Designing a nanobody against a polymer-forming cytoskeletal protein

The surface this binder covers consists of several strands, their adjoining loops and a helical stretch near the end of the target chain. The target is a polymer-forming cytoskeletal protein from unclassified Flavobacteriaceae, possibly just one domain of it. Every structure and outcome here is computed, with none measured in a laboratory.

Target sequence: MNNSEISGRYSHIESTTKFKGDIISDADFRIDGELDGNIKTKGKLIVGKSGKLNGTIECDAADIEGLVNGTLKVTNTLSLKSSSKIDGDIYIGKLIVEGGAKFNANCSMRSADRNALKNISKFAKPHEKTA

Starting nanobody: QVQLQESGGGSVQAGGSLRLSCVASGSDFFIFGMDWYRQAPGKQRELVAGITMLDRTEYGDFVKGRFTISRDNAKNTVYLQMDSLKPEDTAVYYCAALIARKGQDGDPYWGHGTQVTVSS

Predicted structure:
């Protein structure tokens, strides 16, 4: 049974594959090969140790073990593992960095958590923002 | 800086429809998502609908399929299609943006609101 292909939940660029172009996916995606282009997924992106991405990532969450050169736009959590190397720009909700991760990147954090916005409505008028 | 401008509010009879729009403008920012909230007199502000840059949507429980959030391909405009409106939907509707901005953390970005009035 092919769960990830049937559900669209999981797709994979194997380490022997080099792809040039844009990928749009509804499910989790793993890159162990090389992508020269852009990827947008509604799920989690994993860039394995052998993975290399040149371009822009848009995803819900990402675990990076390999190399990314470009822009990461991660709605929720970006996790940089000890073997990761990032060069470029990062726009994220939450950042987790393991010791040994290398990055030369400008990091811009989300100004508010969506859950925090919902909870603000229970406390005060909009212009009196206290968390 | 980022500015949010709502439009499309107004008065309608129960059972009617309205379409709200919110346009984000400015520079040096990235928008992770945009939400609609509403606040009726004497009540707390509550989430109506939200949509992320990945087109994931969320709706308040009271919506029950009557409202639909969407966004333009330009991704700086979000719409709220409100169908089967009820008098209890009467409120000021606010657009909010979940933003990453270089060099500064700040308050959530809110529009100034647009009035929706539903007559029985």
């Amino acid at each position: 049974m092919n769960n990830s292909e049937i559900s669209g939940r999981y797709s994979h660029i194997e380490s022997t594959t080099k792809f040039k172009g844009d990928i749009i996916s509804d499910a989790d995606f793993r890159i162990d090969g090389e992508l020269d282009g852009n990827i947008k997924t509604k799920g989690k992106l994993i860039v394995g140790k052998s993975g290399k991405l040149n371009g822009t990532i848009e995803c819900d969450a990402a675990d990076i073990e390999g190399l990314v050169n470009g822009t990461l736009k991660v709605t929720n959590t970006l996790s940089l593992k000890s073997s990761s190397k990032i060069d470029g720009d990062i726009y994220i909700g939450k950042l987790i960095v393991e010791g040994g991760a290398k990055f030369n990147a400008n990091c811009s954090m989300r100004s508010a958590d969506r859950n925090a916005l919902k909870n603000i409505s229970k406390f005060a008028k909009p212009h009196e923002k206290t968390a | 800086q980022v500015q949010l401008q709502e439009s499309g509010g107004g008065s309608v009879q129960a059972g009617g429809s309205l379409r709200l729009s919110c346009v984000a403008s400015g520079s040096d920012f990235f928008i992770f998502g945009m939400d609609w909230y509403r606040q009726a007199p004497g009540k707390q502000r509550e989430l109506v609908a939200g949509i992320t840059m990945l087109d994931r949507t969320e709706y308040g429980d009271f919506v029950k399929g009557r409202f639909t959030i969407s966004r333009d391909n330009a991704k700086n405009t979000v719409y709220l299609q409100m169908d089967s409106l009820k008098p209890e939907d009467t409120a000021v509707y606010y657009c909010a943006a979940l933003i990453a901005r270089k060099g500064q953390d700040g308050d959530p970005y809110w529009g100034h609101g647009t009035q929706v009035t539903v007559s029985s």

Numbering runs sequentially along each chain, without an antibody scheme. All substitutions are in the binder, and each mutant is made from, and compared with, the best design so far. The starting nanobody has no reliably modelled position on the target.

Is combining Phe30Ser in CDR1 with Ala100Arg and Lys102Ser in CDR3 likely to harm binding?

Result: Yes, likely harmful. The mutant gives up an aromatic ring and moves a positive charge along CDR3. Neither it nor its parent docks convincingly, so no contact explains the decline.

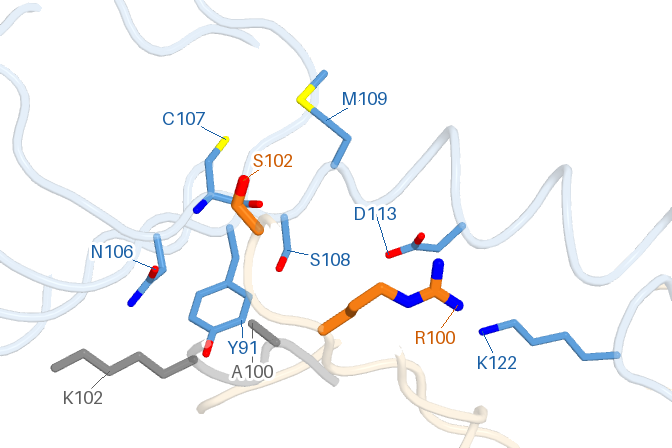
Ala100Arg and Lys102Ser with target Tyr91, Asn106 and Ser108; old side chains are gray, new ones orange and target residues blue. Dashes in these pictures mark polar contacts in a single prediction; the text counts only contacts that most of the models share.

Are Gly33Pro in CDR1 and Ile99Ser and Gly106Val in CDR3 together harmful or helpful?

Result: Harmful, the prediction suggests. Replacing glycines restricts the shapes a loop can take, but the placement remains too uncertain to show whether that matters here.

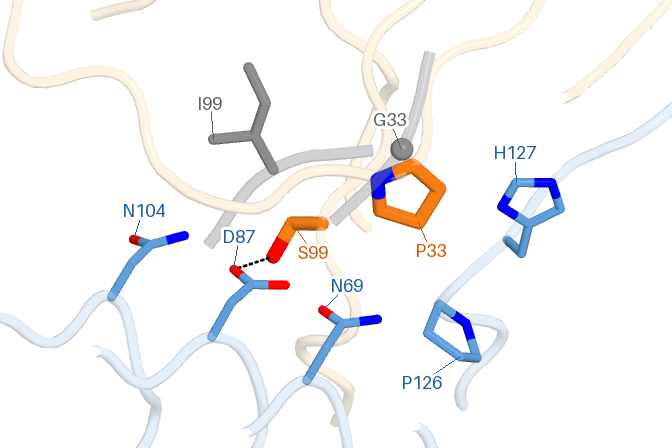
Ile99Ser and Gly33Pro with target Asn69, Asp87 and Asn104, the old binder laid onto the new pose.

Would you expect Phe30Thr alone to help this binder engage the target?

Result: No, it is expected to hinder engagement. A small polar side chain does worse than the ring at this CDR1 position, although there is no dependable interface to say why.

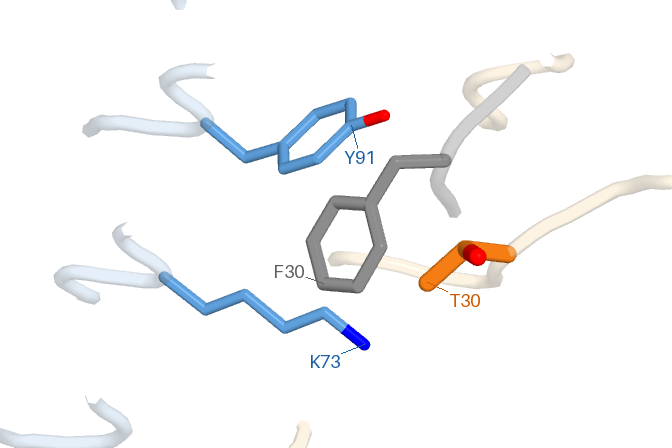
Phe30Thr with target Lys73 and Tyr91.

Could you say whether Gly33Asn, Leu98Met and Gly106Pro make a favourable combination?

Result: No, it is predicted to be unfavourable. These CDR1 and CDR3 changes leave the docking unresolved, and their effects cannot be separated. The starting nanobody remains the best design so far.

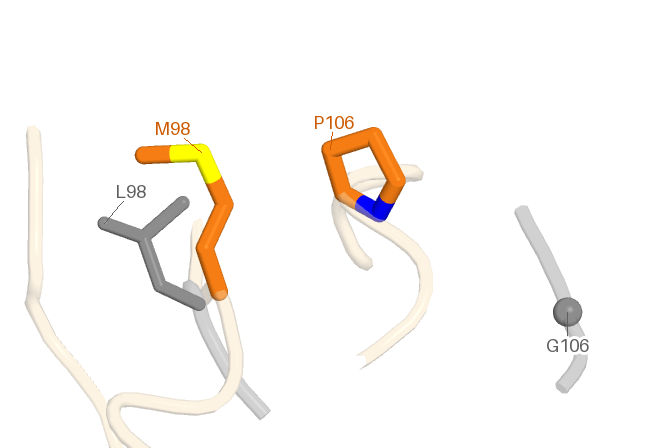
Leu98Met and Gly106Pro, the old binder laid onto the new pose, with no target residue close enough to draw.

Are Ile51Glu and Met53Phe, both in CDR2, likely to harm binding?

Result: No, they are likely beneficial, and both are carried forward. A credible interface now appears. Binder Glu51 makes a hydrogen bond involving backbone with target Arg114. Binder Phe53 makes another with target Lys40 and rests against target Glu58, Lys73 and Thr75.

The ring plausibly suits the carbon-rich stems of those polar side chains, while an added acid suits a surface rich in lysine and arginine. Neither substitution is tested alone, so the credit is shared.

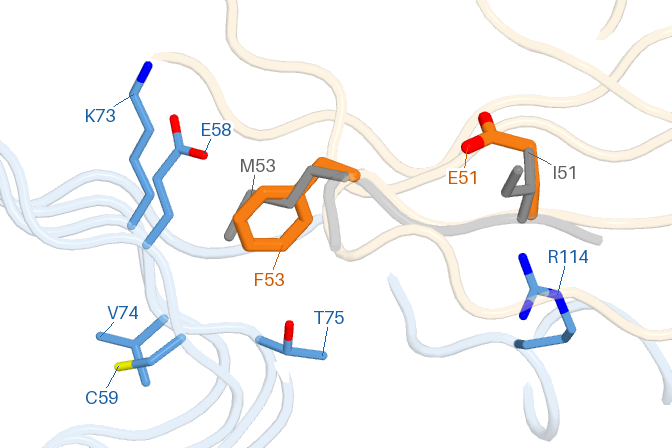
Met53Phe and Ile51Glu with target Glu58, Lys73, Thr75 and Arg114.

Is the combination of Phe30Trp, Asp55Tyr and Gly106Leu harmful or helpful?

Result: Very harmful, according to the prediction. Beforehand, binder Phe30 lies against target Lys73 and Tyr91, Asp55 in CDR2 forms a salt bridge with target Lys40, and Gly106 grazes target Ser111 and Ala112. The mutant no longer docks reliably. Tyrosine cannot supply the charge, and all three replacements need more room, so several causes are possible.

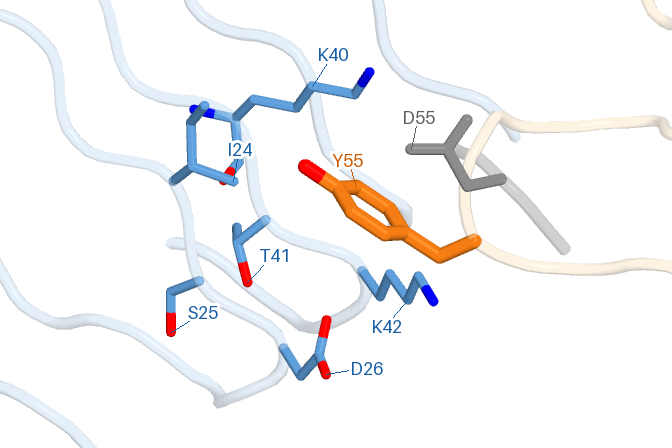
Asp55Tyr with target Asp26, Lys40 and Lys42, the mutant laid onto the earlier pose.

Would you expect Phe32Gln in CDR1 and Glu58Gln in CDR2 to help engagement?

Result: No, they are expected to hinder it severely. Binder Phe32 sits among target Val74, Thr75, Tyr91, Ile92 and Arg110, a largely nonpolar patch that glutamine would probably cover poorly. Binder Glu58 pairs with target Lys118, and its amide counterpart lacks the charge for that. With both changed, the placement becomes uncertain.

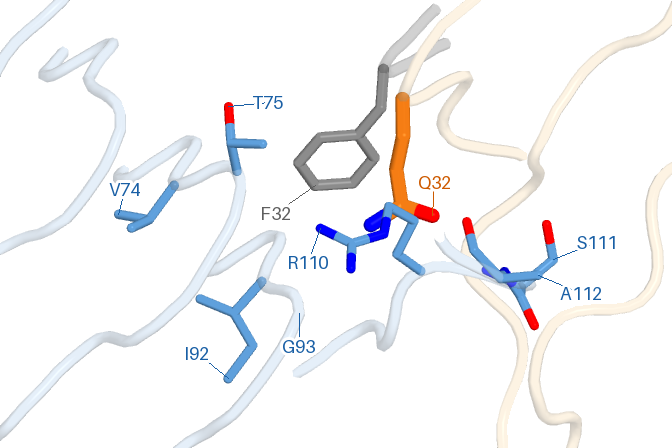
Phe32Gln with target Val74, Thr75, Ile92 and Arg110, the mutant laid onto the earlier pose.

Could you say whether Asp55Tyr, Ala100Ile and Gly106Leu together favour binding?

Result: No, they are predicted to be strongly unfavourable, and the defined interface is lost. Binder Ala100 fits against target Ser108, where branched isoleucine may be too large. However, the other two substitutions also belong to an earlier losing mutant, so removing the salt bridge to target Lys40 or enlarging binder Gly106 could suffice.

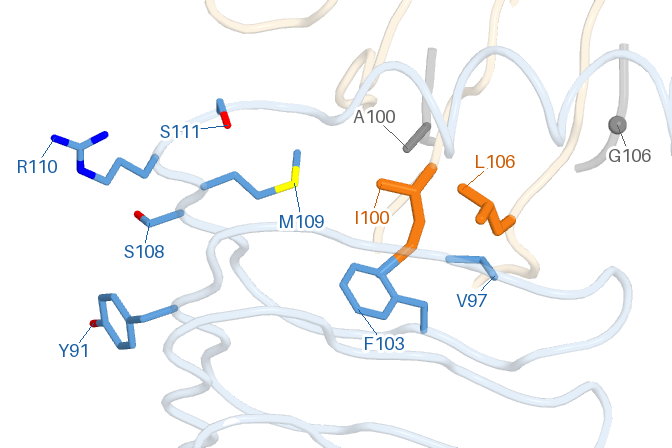
Ala100Ile and Gly106Leu with target Tyr91, Ser108, Met109 and Ser111.

Is Phe30Tyr on its own likely to harm binding?

Result: Yes, likely very harmful. Adding just a hydroxyl to the ring that meets target Lys73 and Tyr91 leaves the model unable to place the binder with confidence. The contacts do not explain so large an effect. Still, every replacement tried here is larger or more polar, consistent with a preference for phenylalanine's size and nonpolar character.

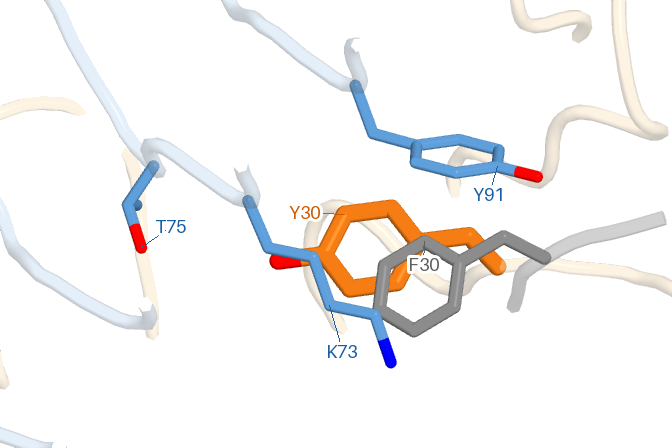
Phe30Tyr with target Lys73, Thr75 and Tyr91.

Are Glu58Ala and Ile99His harmful or helpful?

Result: Very harmful, as modelled, with no settled docking left. Like glutamine, alanine at binder position 58 cannot form the salt bridge to target Lys118. Binder Ile99 shares a main-chain hydrogen bond with target Ser111, which histidine could in principle keep unless it disturbs the loop. The acid looks useful, though it is never removed alone.

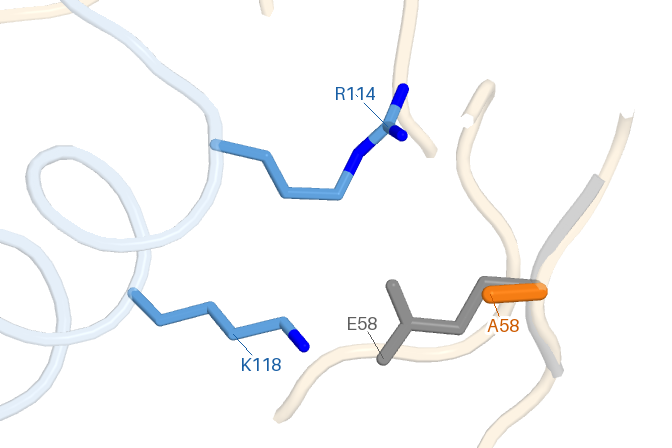
Glu58Ala with target Arg114 and Lys118, the mutant laid onto the earlier pose.

Would you expect Leu98Glu and Gly106Ala, both in CDR3, to help engagement?

Result: No, they are predicted to hinder it greatly. In the parent, binder Leu98 nestles against target Arg110, Asp113, Arg114 and Leu117, while the mutant has no trustworthy placement. Glutamate may fit poorly among these mixed neighbours in this arrangement, or even a methyl group at binder position 106 may be too much.

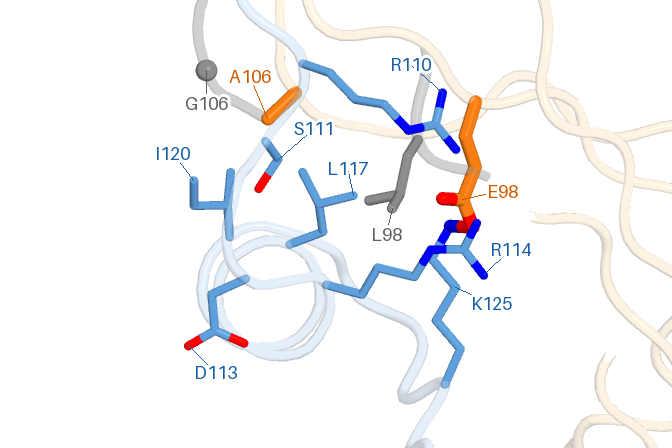
Leu98Glu and Gly106Ala with target Arg110, Asp113, Arg114 and Leu117.

Could you say whether Asp35Pro in CDR1, with Glu51Ser and Leu54Val in CDR2, is favourable?

Result: No, it is computed to be unfavourable, and the docking turns uncertain. The mutant removes two acids that engage target Arg114: Asp35 through a salt bridge and Glu51 through its hydrogen bond. It also shortens Leu54, which spans target Lys40, Lys42, Glu58, Cys59 and Asp60. Any of these losses could contribute.

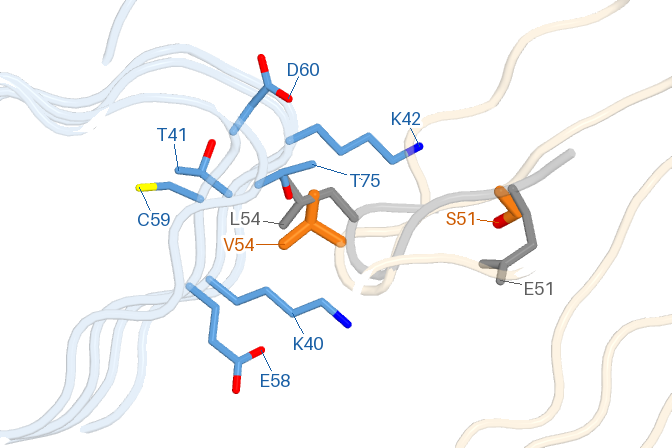
Leu54Val and Glu51Ser with target Lys40, Lys42, Glu58 and Asp60.

Is Pro108Leu in CDR3 likely to harm binding?

Result: No, it is likely highly beneficial, and it joins the best design so far. The proline touches target Leu117, whereas the leucine meets target Asn119 as the binder shifts. Binder Phe53 gains contact with target Val74, and binder Lys102 with target Asp89 and Asn106. Meanwhile, binder Phe32 leaves target Val74 and Thr75, and binder Glu51 loses its bond to target Arg114.

This single substitution earns the credit. Since the changes spread so widely, releasing proline's backbone constraint may let CDR3 settle more comfortably.

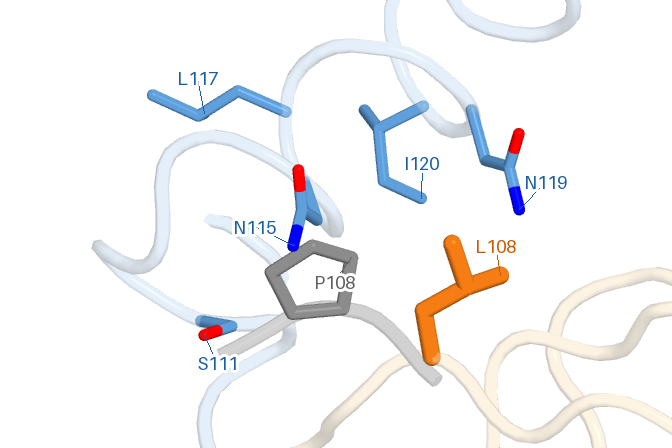
Pro108Leu with target Leu117, Asn119 and Ile120.

Are Leu98Glu, Gln104Glu and Asp107Lys, all in CDR3, harmful or helpful?

Result: Helpful, by prediction, and all three are kept. Binder Leu98 by now touches only target Arg110. Glutamate there forms a salt bridge with that arginine, lies against target Arg114 and hydrogen-bonds to the backbone of target Ser111. Binder position 104 keeps its backbone-mediated bond with target Ser108. Asp107Lys removes a likely repulsion from target Asp113, although the lysine itself only brushes target Ser111.

The binder shifts again, so that its Asp35 and Glu58 gain contacts with target Lys118 and its Glu51 rejoins target Arg114. Better charge matching is a reasonable inference. Leu98Glu appears earlier in a losing mutant, so its value may depend on the pose or on the accompanying substitutions.

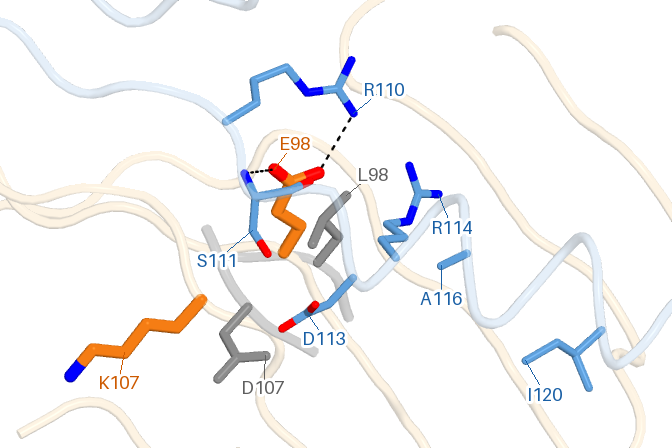
Leu98Glu and Asp107Lys with target Arg110, Ser111, Asp113 and Arg114.

Would you expect Phe30Asp in CDR1 and Arg56Gln in CDR2 to help engagement?

Result: No, they are expected to hinder it greatly. Binder Asp30 trades the ring's packing for a salt bridge with target Lys73 and a hydrogen bond with target Tyr91. Binder position 56 swaps a hydrogen bond to the backbone of target Lys42 for one to target Asp60.

Elsewhere, binder Leu54 and Glu98 gain some packing, but binder Glu51, Arg101 and Lys102 lose contacts with target Arg114, Ser108 and Asn106, respectively. The new polar bonds apparently do not repay these losses, though Arg56Gln may share the blame.

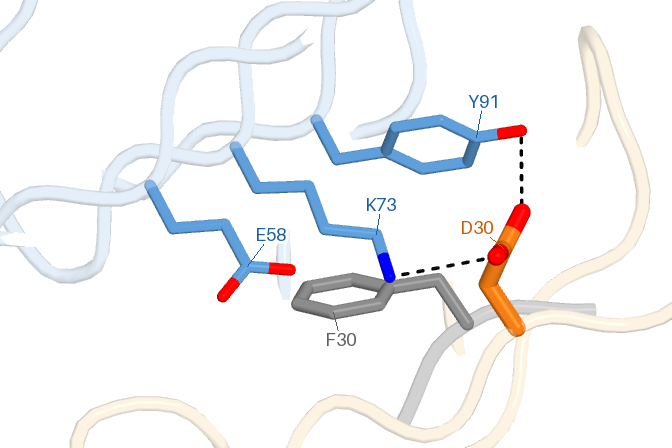
Phe30Asp with target Glu58, Lys73 and Tyr91.

Could you say whether Arg101Asn and Lys102Phe in CDR3 are favourable?

Result: No, they are modelled as strongly unfavourable. Binder Arg101 has a backbone-mediated hydrogen bond with target Ser108, which asparagine scarcely reaches. Phenylalanine at 102 still rests on target Asp89 and Asn106 but cannot make lysine's salt bridge to the aspartate. Either lost interaction could matter.

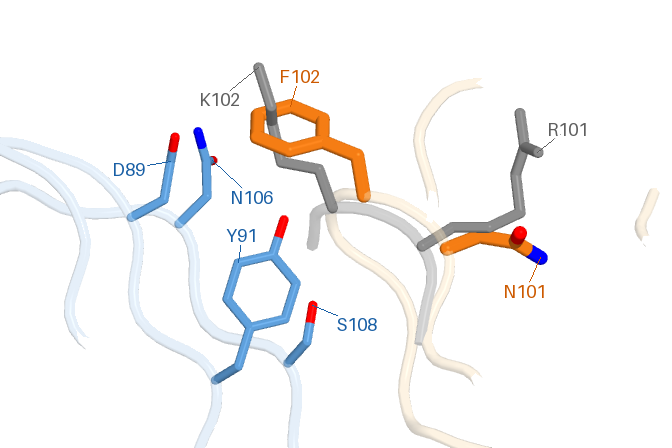
Lys102Phe and Arg101Asn with target Asp89, Asn106 and Ser108.

Is Lys102Arg likely to harm binding?

Result: No, it is likely neutral, and lysine stays. Arginine remains against target Asp89, but the salt bridge and the contact with target Asn106 disappear. That particular bridge therefore seems dispensable, and a positive charge nearby may be enough.

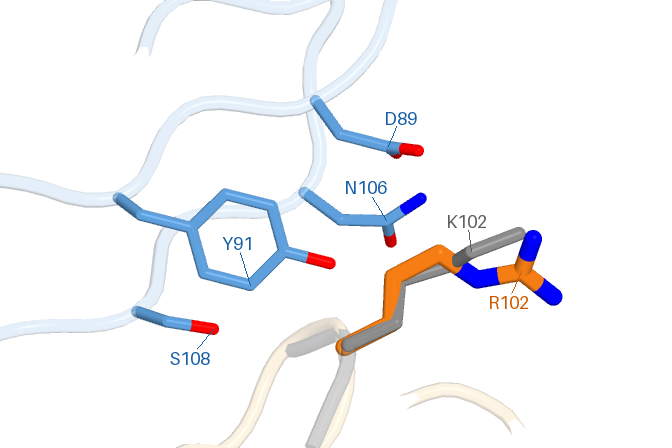
Lys102Arg with target Asp89, Tyr91 and Asn106.

Which design is best overall?

It carries Ile51Glu, Met53Phe, Leu98Glu, Gln104Glu, Asp107Lys and Pro108Leu. It is predicted to be far better than the starting nanobody, with a confidently modelled interface.

Final nanobody: QVQLQESGGGSVQAGGSLRLSCVASGSDFFIFGMDWYRQAPGKQRELVAGETFLDRTEYGDFVKGRFTISRDNAKNTVYLQMDSLKPEDTAVYYCAAEIARKGEDGKLYWGHGTQVTVSS

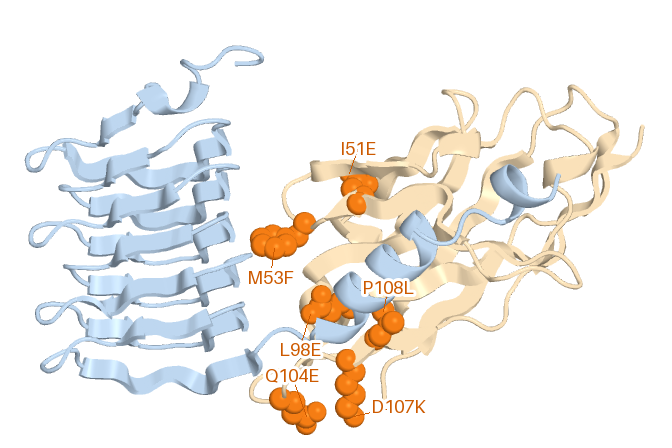
The whole final complex, with the target pale blue, the binder pale orange and side chains that differ from the start as orange spheres.

What does this target want from a binder?

The predictions favour nonpolar side chains over the target's strands. Binder Phe30 covers target Lys73 and Tyr91, and binder Phe32 covers target Tyr91 and Arg110. Binder Phe53 and Leu54 cover the patch around target Glu58.

They also favour acids facing the target's positive charges. Binder Asp35 pairs with target Arg114 and Lys118, Asp55 with target Lys40, Glu58 with target Lys118 and Lys122, and Glu98 with target Arg110. Binder Glu51 adds its hydrogen bond to target Arg114, and lysine or arginine at binder position 102 suits target Asp89.

In CDR3, the favoured arrangement has binder Arg101 and residues 103 to 106 hydrogen-bonding along target Ser108 and Met109, with Gly106 bonding backbone to backbone. Leucine is preferred to proline at binder position 108, where it ends up against target Asp113 and Arg114. Framework Tyr37 and Trp110 of the binder lie on target Leu117.

The predictions argue against replacing binder Phe30, even with tyrosine. They also discourage removing the interface acids, enlarging Gly106 or leaving an acid at binder position 107 near target Asp113, although those lessons rest on combined substitutions and are less certain.